The target is the sulfur carrier protein ThiS from Desulfopila aestuarii DSM 18488.

Target sequence: MKWIQLSRFDQAMQVRVKLLGILPSFYTGPYTEAGLDLDIPTGSTIKDLVEMLGIPRERVAIVTINNMLARAGDCIPEDGIIKLMHSIAGG

Starting minibinder sequence: SNMEKYYEFFYLFAKQFDPDLAEEFVEKIKKKMKSEEKLKKFYDGMLEAIEEGKSYKKIYNEIKKEID

Predicted structure:
Amino acid sequence: MKWIQLSRFDQAMQVRVKLLGILPSFYTGPYTEAGLDLDIPTGSTIKDLVEMLGIPRERVAIVTINNMLARAGDCIPEDGIIKLMHSIAGG
Amino acid sequence: SNMEKYYEFFYLFAKQFDPDLAEEFVEKIKKKMKSEEKLKKFYDGMLEAIEEGKSYKKIYNEIKKEID
């Protein structure tokens, strides 16, 4: 049951999130390689998204939006495809 | 152009394995992939391999061989 995520519905947008490598193990919801289809507040940044997912920031090394390198402060566009790539600690 | 974002991605990827050699890794990519079209194809192939679940270490080593 995953309908409890936004307290308001007046400014949300749909995005798709793909958790690569070991990152699905940190997500508490159901996850498949098709990714997550999420409704998030319009104007959300990558930092906001990672917090919403509950994934520790130090576990995410590289993020792309629509296959382009993104930074934590970047705003996510509507219908964006966001890919999170795990950190290889101790490399 | 998107070339700088591609180079930064390759840098960050290599840095996870060989921090001291990440700049050299990117310079070899620049020498090998001289057009944005070639660079984008190389970048897209890398992302596809990552999404297919290939080991990041294996991908890194294969790229190093290809650009040497």
């Amino acid at each position: 049951m995953k309908w409890i995520q936004l307290s308001r519905f007046d400014q949300a947008m749909q995005v798709r999130v793909k958790l690569l490598g070991i990152l699905p193990s940190f997500y508490t919801g159901p996850y498949t390689e098709a990714g997550l289809d999420l409704d998030i507040p319009t104007g959300s940044t990558i930092k906001d998204l990672v917090e919403m997912l509950g994934i520790p920031r130090e576990r995410v090394a590289i993020v792309t939006i629509n296959n382009m390198l993104a930074r934590a402060g970047d705003c996510i566009p509507e219908d964006g495809i966001i890919k999170l790539m795990h950190s290889i600690a101790g490399g | 152009s998107n070339m700088e974002k591609y180079y930064e991605f390759f840098y960050l990827f290599a840095k996870q394995f060989d921090p001291d050699l990440a700049e050299e890794f990117v310079e070899k990519i620049k020498k090998k992939m001289k057009s944005e079209e070639k660079l984008k194809k190389f970048y897209d192939g890398m992302l596809e391999a990552i999404e297919e679940g290939k080991s990041y270490k294996k991908i890194y080593n294969e790229i190093k061989k290809e650009i040497d």

All structures and binding changes described here are computed predictions, not experimental observations.

Y6S+Y56Q is inferior by the score to the starting design, which remains the parent. Binder Y6, on helix 1, lies against target M68, whereas serine finds no steady contact. On helix 4, binder Y56 covers target M85, H86 and I88, and glutamine retains only I88. Both rings probably supply packing surface that smaller polar side chains lack, though their separate costs are unknown.

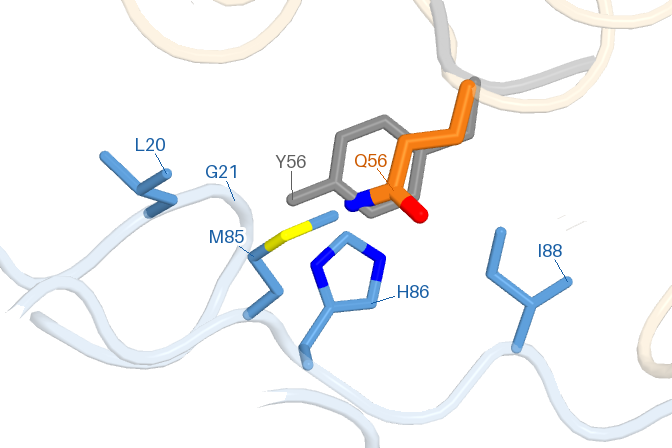
Y56Q, with the old side chain in gray, the new one in orange, and target L20, G21, M85, H86 and I88 in blue. These views use one predicted model apiece and draw its polar contacts as dashes; the discussion ignores those that don't recur across predictions.

N2L+K5E is far inferior by the score. In the parent, both helix 1 residues rest on target M68, and K5 also hydrogen bonds to the backbone of target L69. The variant cannot be placed reliably on the target. Glutamate reverses the charge and cannot donate a side-chain hydrogen bond as lysine can, which may matter, but N2L could also contribute.

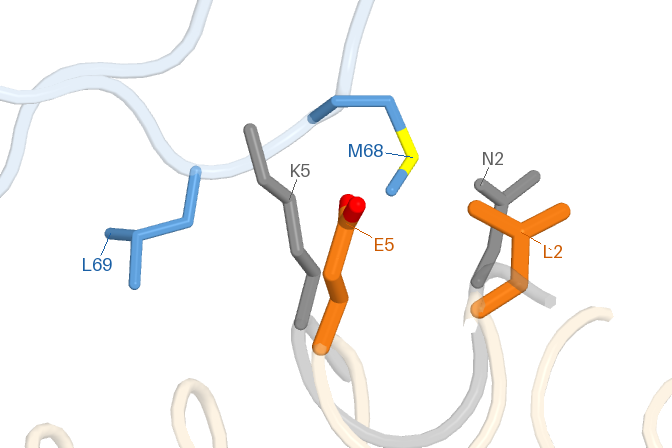
N2L+K5E overlaid on the parent's pose, beside target M68 and L69.

F17L+D18S is far superior by the score and becomes the parent. Binder F17, on helix 1, packs against target I88, which leucine only grazes, while loop position 18 has no steady target contact before or after. Elsewhere, binder F9 trades target T64 for L69, binder Q16 gains target A61, and binder Y43 adds a hydrogen bond to the target L69 backbone. The pair may let the helices settle more favorably, but neither mutation can be credited alone.

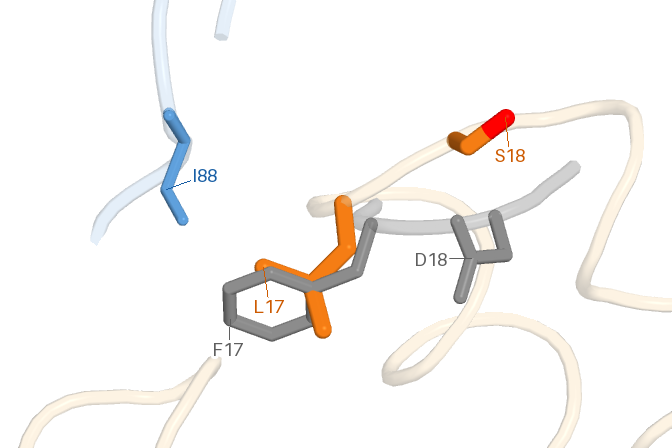
F17L+D18S, shown with target I88.

K64L+I67V is about level with the parent by the score and is not kept. Neither helix 4 position engages the target steadily in either design, which fits the result. Binder F9 and Y43 lose their contacts with target L69 at no evident cost, so those contacts alone are unlikely to explain the previous gain.

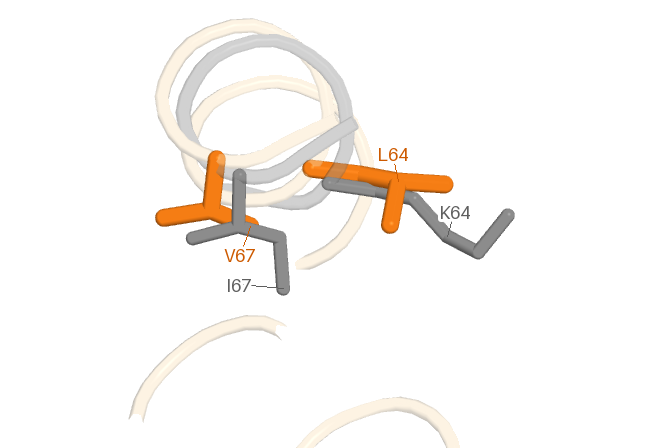
K64L+I67V, with no target residue close enough to draw.

By the score, I50E+E51D is far inferior. On the parent's helix 3, I50 sits against target M85, while E51 forms salt bridges with target K18 and K83 and also touches L20. The variant has no dependable bound arrangement. A charge facing the nonpolar methionine is plausibly unfavorable, and the shorter aspartate may struggle to reach both lysines.

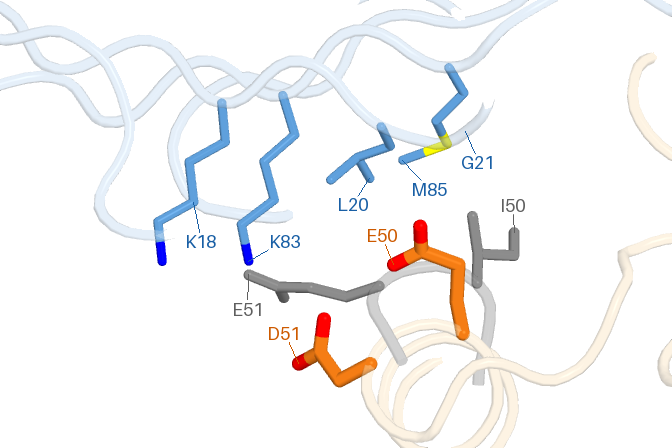
I50E+E51D overlaid on the parent's pose, with target K18, L20, K83 and M85.

F13Y+Q16W also proves far inferior by the score. On helix 1 of the parent, F13 only brushes target I62, but Q16 fits against target A61, S87 and I88 and hydrogen bonds to the I88 backbone. The variant's placement is too uncertain to assign contacts. Tryptophan may be too bulky to reproduce glutamine's fit, and the added hydroxyl at position 13 could disturb the binder's own packing.

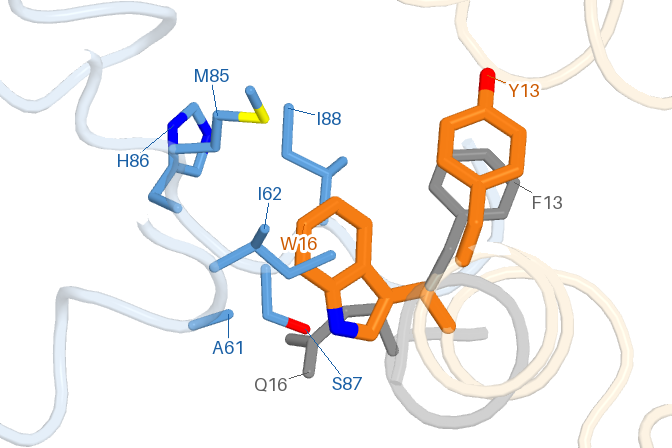
F13Y+Q16W among target A61, I62, S87 and I88.

Q16R+E51D ranks as far inferior to the parent by the score. Binder R16 keeps only target A61, giving up S87 and I88 along with the backbone hydrogen bond. Binder D51 still pairs with target K83 but no longer with K18, consistent with its shorter reach. Binder Y43 and Y56 also lose hydrogen bonds to the target backbone, and binder L47 leaves target M85. New packing of binder F9 on target T64 and binder L17 on target I88 apparently does not compensate.

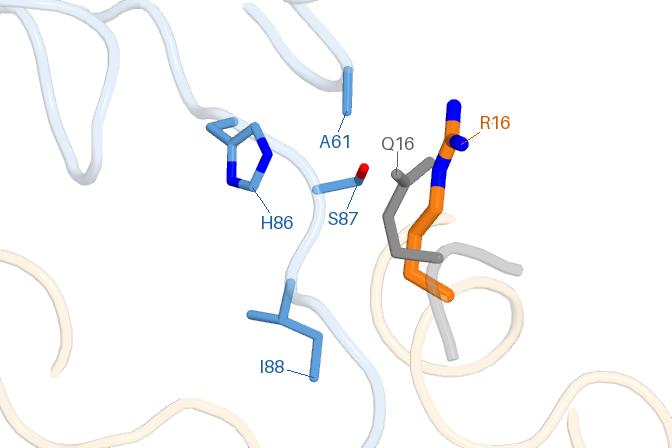
Q16R beside target A61, H86, S87 and I88.

K38E+E52K leaves the score essentially unchanged, and the parent stays. Both mutations reverse a charge on helix 3, at positions with no steady target contact before or after. The swap is probably tolerated because neither residue has a partner across the interface, even though position 52 is next to binder E51.

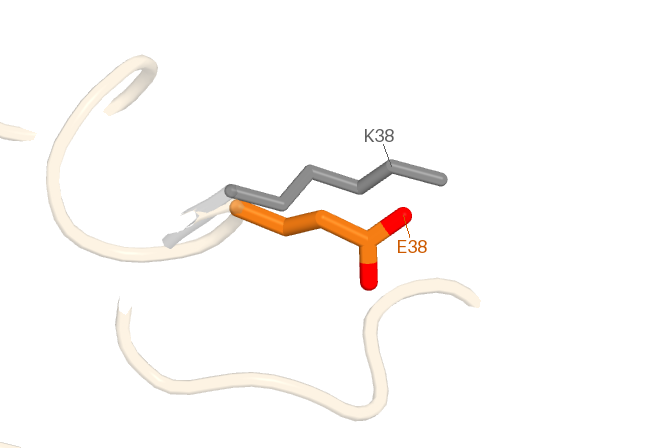
K38E, with no target residue near enough to show.

E8D+E51S is inferior by the score. Binder E8, on helix 1, lies on target L69 and forms a salt bridge with target R71; aspartate loses the bridge and scarcely reaches L69. Binder S51 loses both lysine bridges and only skims target L20 and K83. Long acidic side chains appear to suit these basic sites. Since removing the charge at 51 costs less here than either E51D pairing does, the accompanying I50E and Q16R probably do harm of their own.

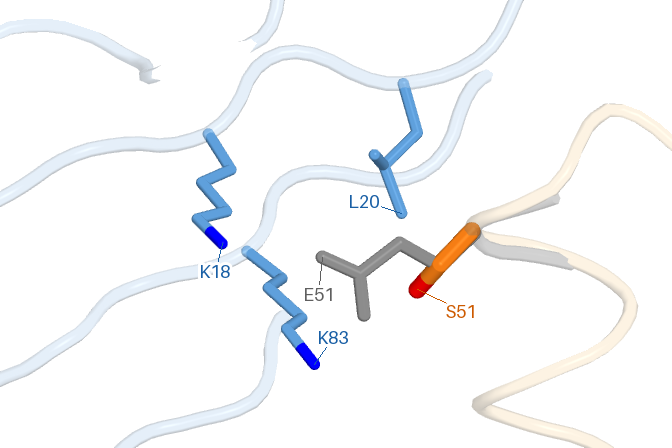
E51S with target K18, L20 and K83.

With L12I+I50L, the score is about the same, and neither mutation is carried forward. Binder position 12, on helix 1, still contacts target I62 and L69, and binder position 50 still contacts target M85. Binder L47 shifts from target N67 to T64, and binder F9 loses target L69. These nonpolar sites seem to accept aliphatic side chains of the same size with different branching.

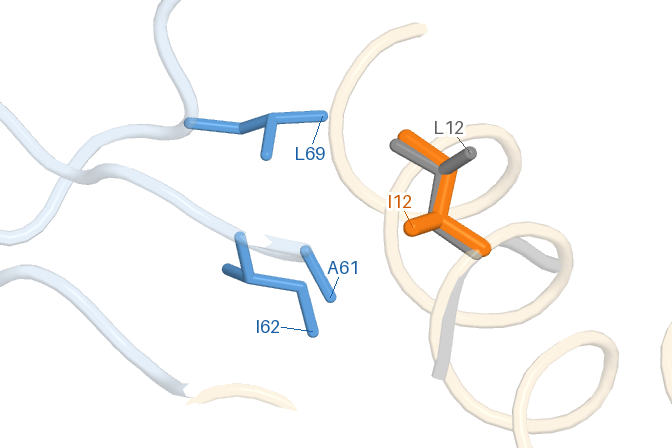
L12I beside target A61, I62 and L69.

K5M+I50W comes out far inferior by the score. Each new side chain touches more of the target: binder M5 adds target L69 to M68, and binder W50 adds target I62 to M85. However, binder N2 and Y6 come off target M68, and binder L47 comes off target M85. One reading is that the large indole displaces its neighbors, though removing the lysine may share the blame.

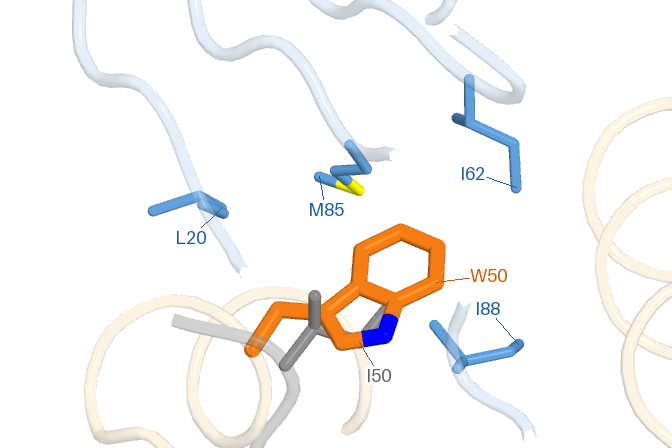
I50W among target L20, I62, M85 and I88.

Y6F+F9I is, by the score, far inferior. In the parent, Y6 contacts target M68, and F9 on the same helix spans target I62, L69 and M85. No reliable complex emerges for the variant. A smaller, beta-branched isoleucine probably cannot cover this hydrophobic patch as a ring does, although the loss of the Y6 hydroxyl is not tested separately.

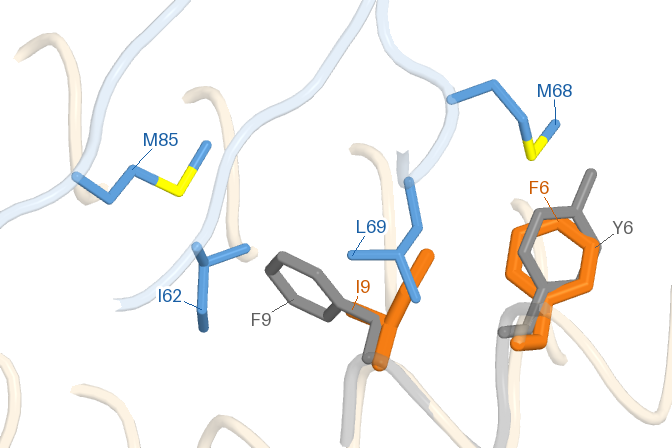
Y6F+F9I overlaid on the parent's pose, with target I62, M68, L69 and M85.

E8A+F9V is likewise far inferior by the score. Its position on the target is uncertain, so the explanation rests on the parent's contacts. Alanine cannot form the salt bridge from binder E8 to target R71, and valine offers much less surface to target I62, L69 and M85. Taken with the F9I variant, this suggests that position 9 needs a large hydrophobic side chain, without isolating it.

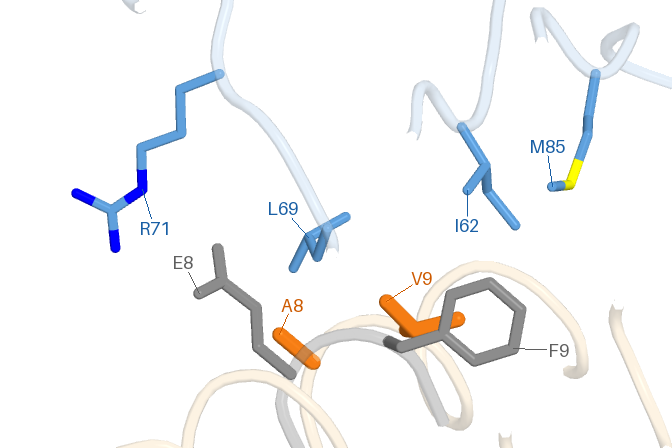
E8A+F9V with target I62, L69, R71 and M85.

F13V+F42L is superior by the score and joins F17L+D18S in the new parent. Binder V13 touches target I62 as lightly as phenylalanine does, and position 42, on helix 3, has no steady target contact in either form. Binder Q16 loses target A61, and binder E51 loses target L20, so the contacts do not explain the gain. Altered packing within the binder is one possibility.

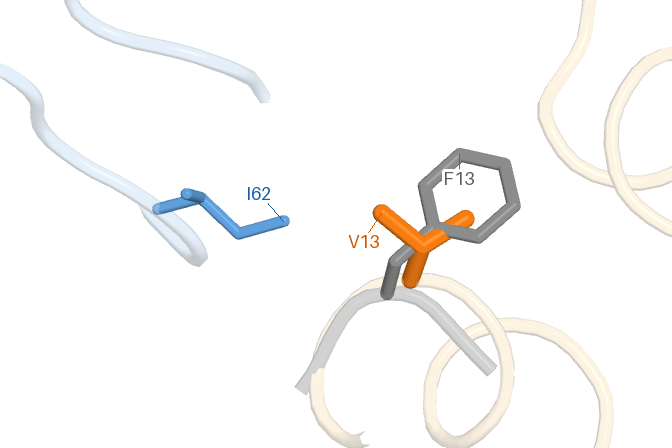
F13V near target I62.

Against this parent, Q16F+Y56F is far inferior by the score. Binder Q16 hydrogen bonds to target S87 and the I88 backbone, and binder Y56 to the target H86 backbone. The phenylalanines lose those bonds, and both leave target I88. Instead, F16 lies on target H86 and S87, while F56 meets target A61, I62, H86 and S87 and bonds to S87 through its own backbone. Binder K5 also regains its bond to target L69. This stretch of the target seems to favor specific polar partners over extra nonpolar contact.

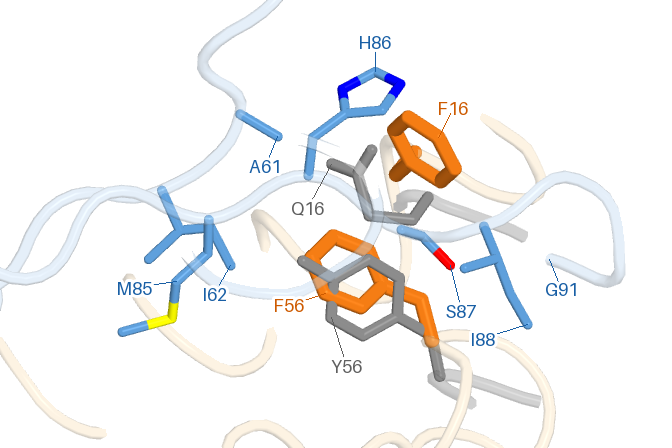
Q16F+Y56F among target A61, I62, H86, S87 and I88.

The score marks L12E+Y43F as far inferior. Binder E12 keeps target I62 but loses L69, and brings a charge to a nonpolar patch. Binder F43 still rests on target N67 but, lacking the hydroxyl, makes no hydrogen bonds to the backbone of target N67 and L69. Binder Y6 also loses target M68, while binder Q16 regains target A61. Either mutation could account for much of the decline.

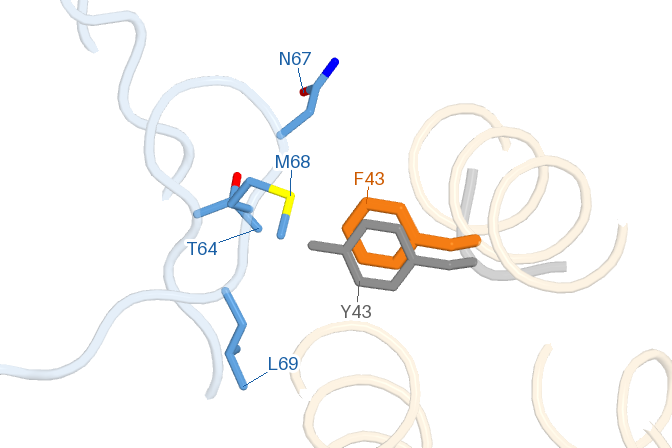
Y43F beside target T64, N67, M68 and L69.

Y43I+E51R is far inferior to the parent by the score. The variant has no trustworthy placement on the target. Isoleucine cannot replace the hydrogen bonds from binder Y43 to target N67 and L69. Arginine would put a positive charge where binder E51 pairs with target K18 and K83, probably turning attraction into repulsion.

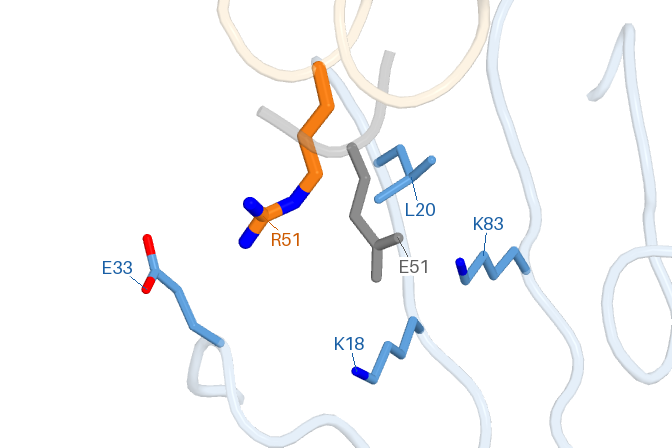
E51R with target K18, L20, E33 and K83.

N2K+K5A turns out far inferior by the score. Binder N2 and K5 both pack against target M68, whereas K2 hardly meets it and A5 makes only glancing contact with target M68 and L69. Thinner coverage of the methionine is a plausible cause, in keeping with the poor results of the other variants that alter this end of helix 1.

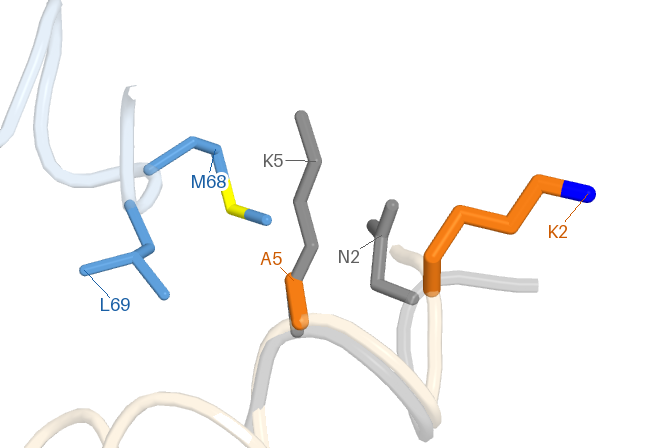
N2K+K5A beside target M68 and L69.

The best design overall carries F13V+F17L+D18S+F42L. It is far superior to the start by the score, and its interface is predicted with confidence.

Final sequence: SNMEKYYEFFYLVAKQLSPDLAEEFVEKIKKKMKSEEKLKKLYDGMLEAIEEGKSYKKIYNEIKKEID

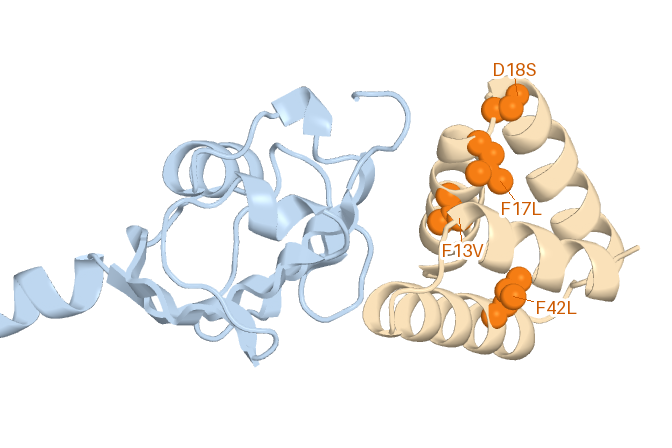
The whole final complex, with the target in pale blue, the binder in pale orange, and the side chains that differ from the start as orange spheres.

The predictions favor a binder with a hydrophobic center over target I62, L69 and M85. That means an aromatic F9 and medium aliphatic side chains at binder positions 12 and 50, where leucine and isoleucine both appear acceptable. Binder L47 adds packing on target N67 and M85 but is never varied. At the start of helix 1, the favored designs keep N2, K5 and Y6 around target M68.

Around that center, the predictions favor polar side chains of the appropriate reach: binder E8 for target R71, and binder E51 for target K18 and K83. They also favor hydrogen bonds to the target backbone, from binder Q16 to I88, from binder Y43 to N67 and L69, and from binder Y56 to H86. The predicted gains come from smaller side chains at binder positions 13, 17, 18 and 42, at the edge of the interface or off it, with the main contacting residues preserved.

Because every variant pairs two mutations, preferences at single positions remain inferences. Within that limit, the predictions argue against acidic residues at binder positions 12 and 50, small branched residues at 9, tryptophan at 50, bulky replacements for Q16, shortening or reversing the interface glutamates, and stripping the hydroxyls from Y43 and Y56.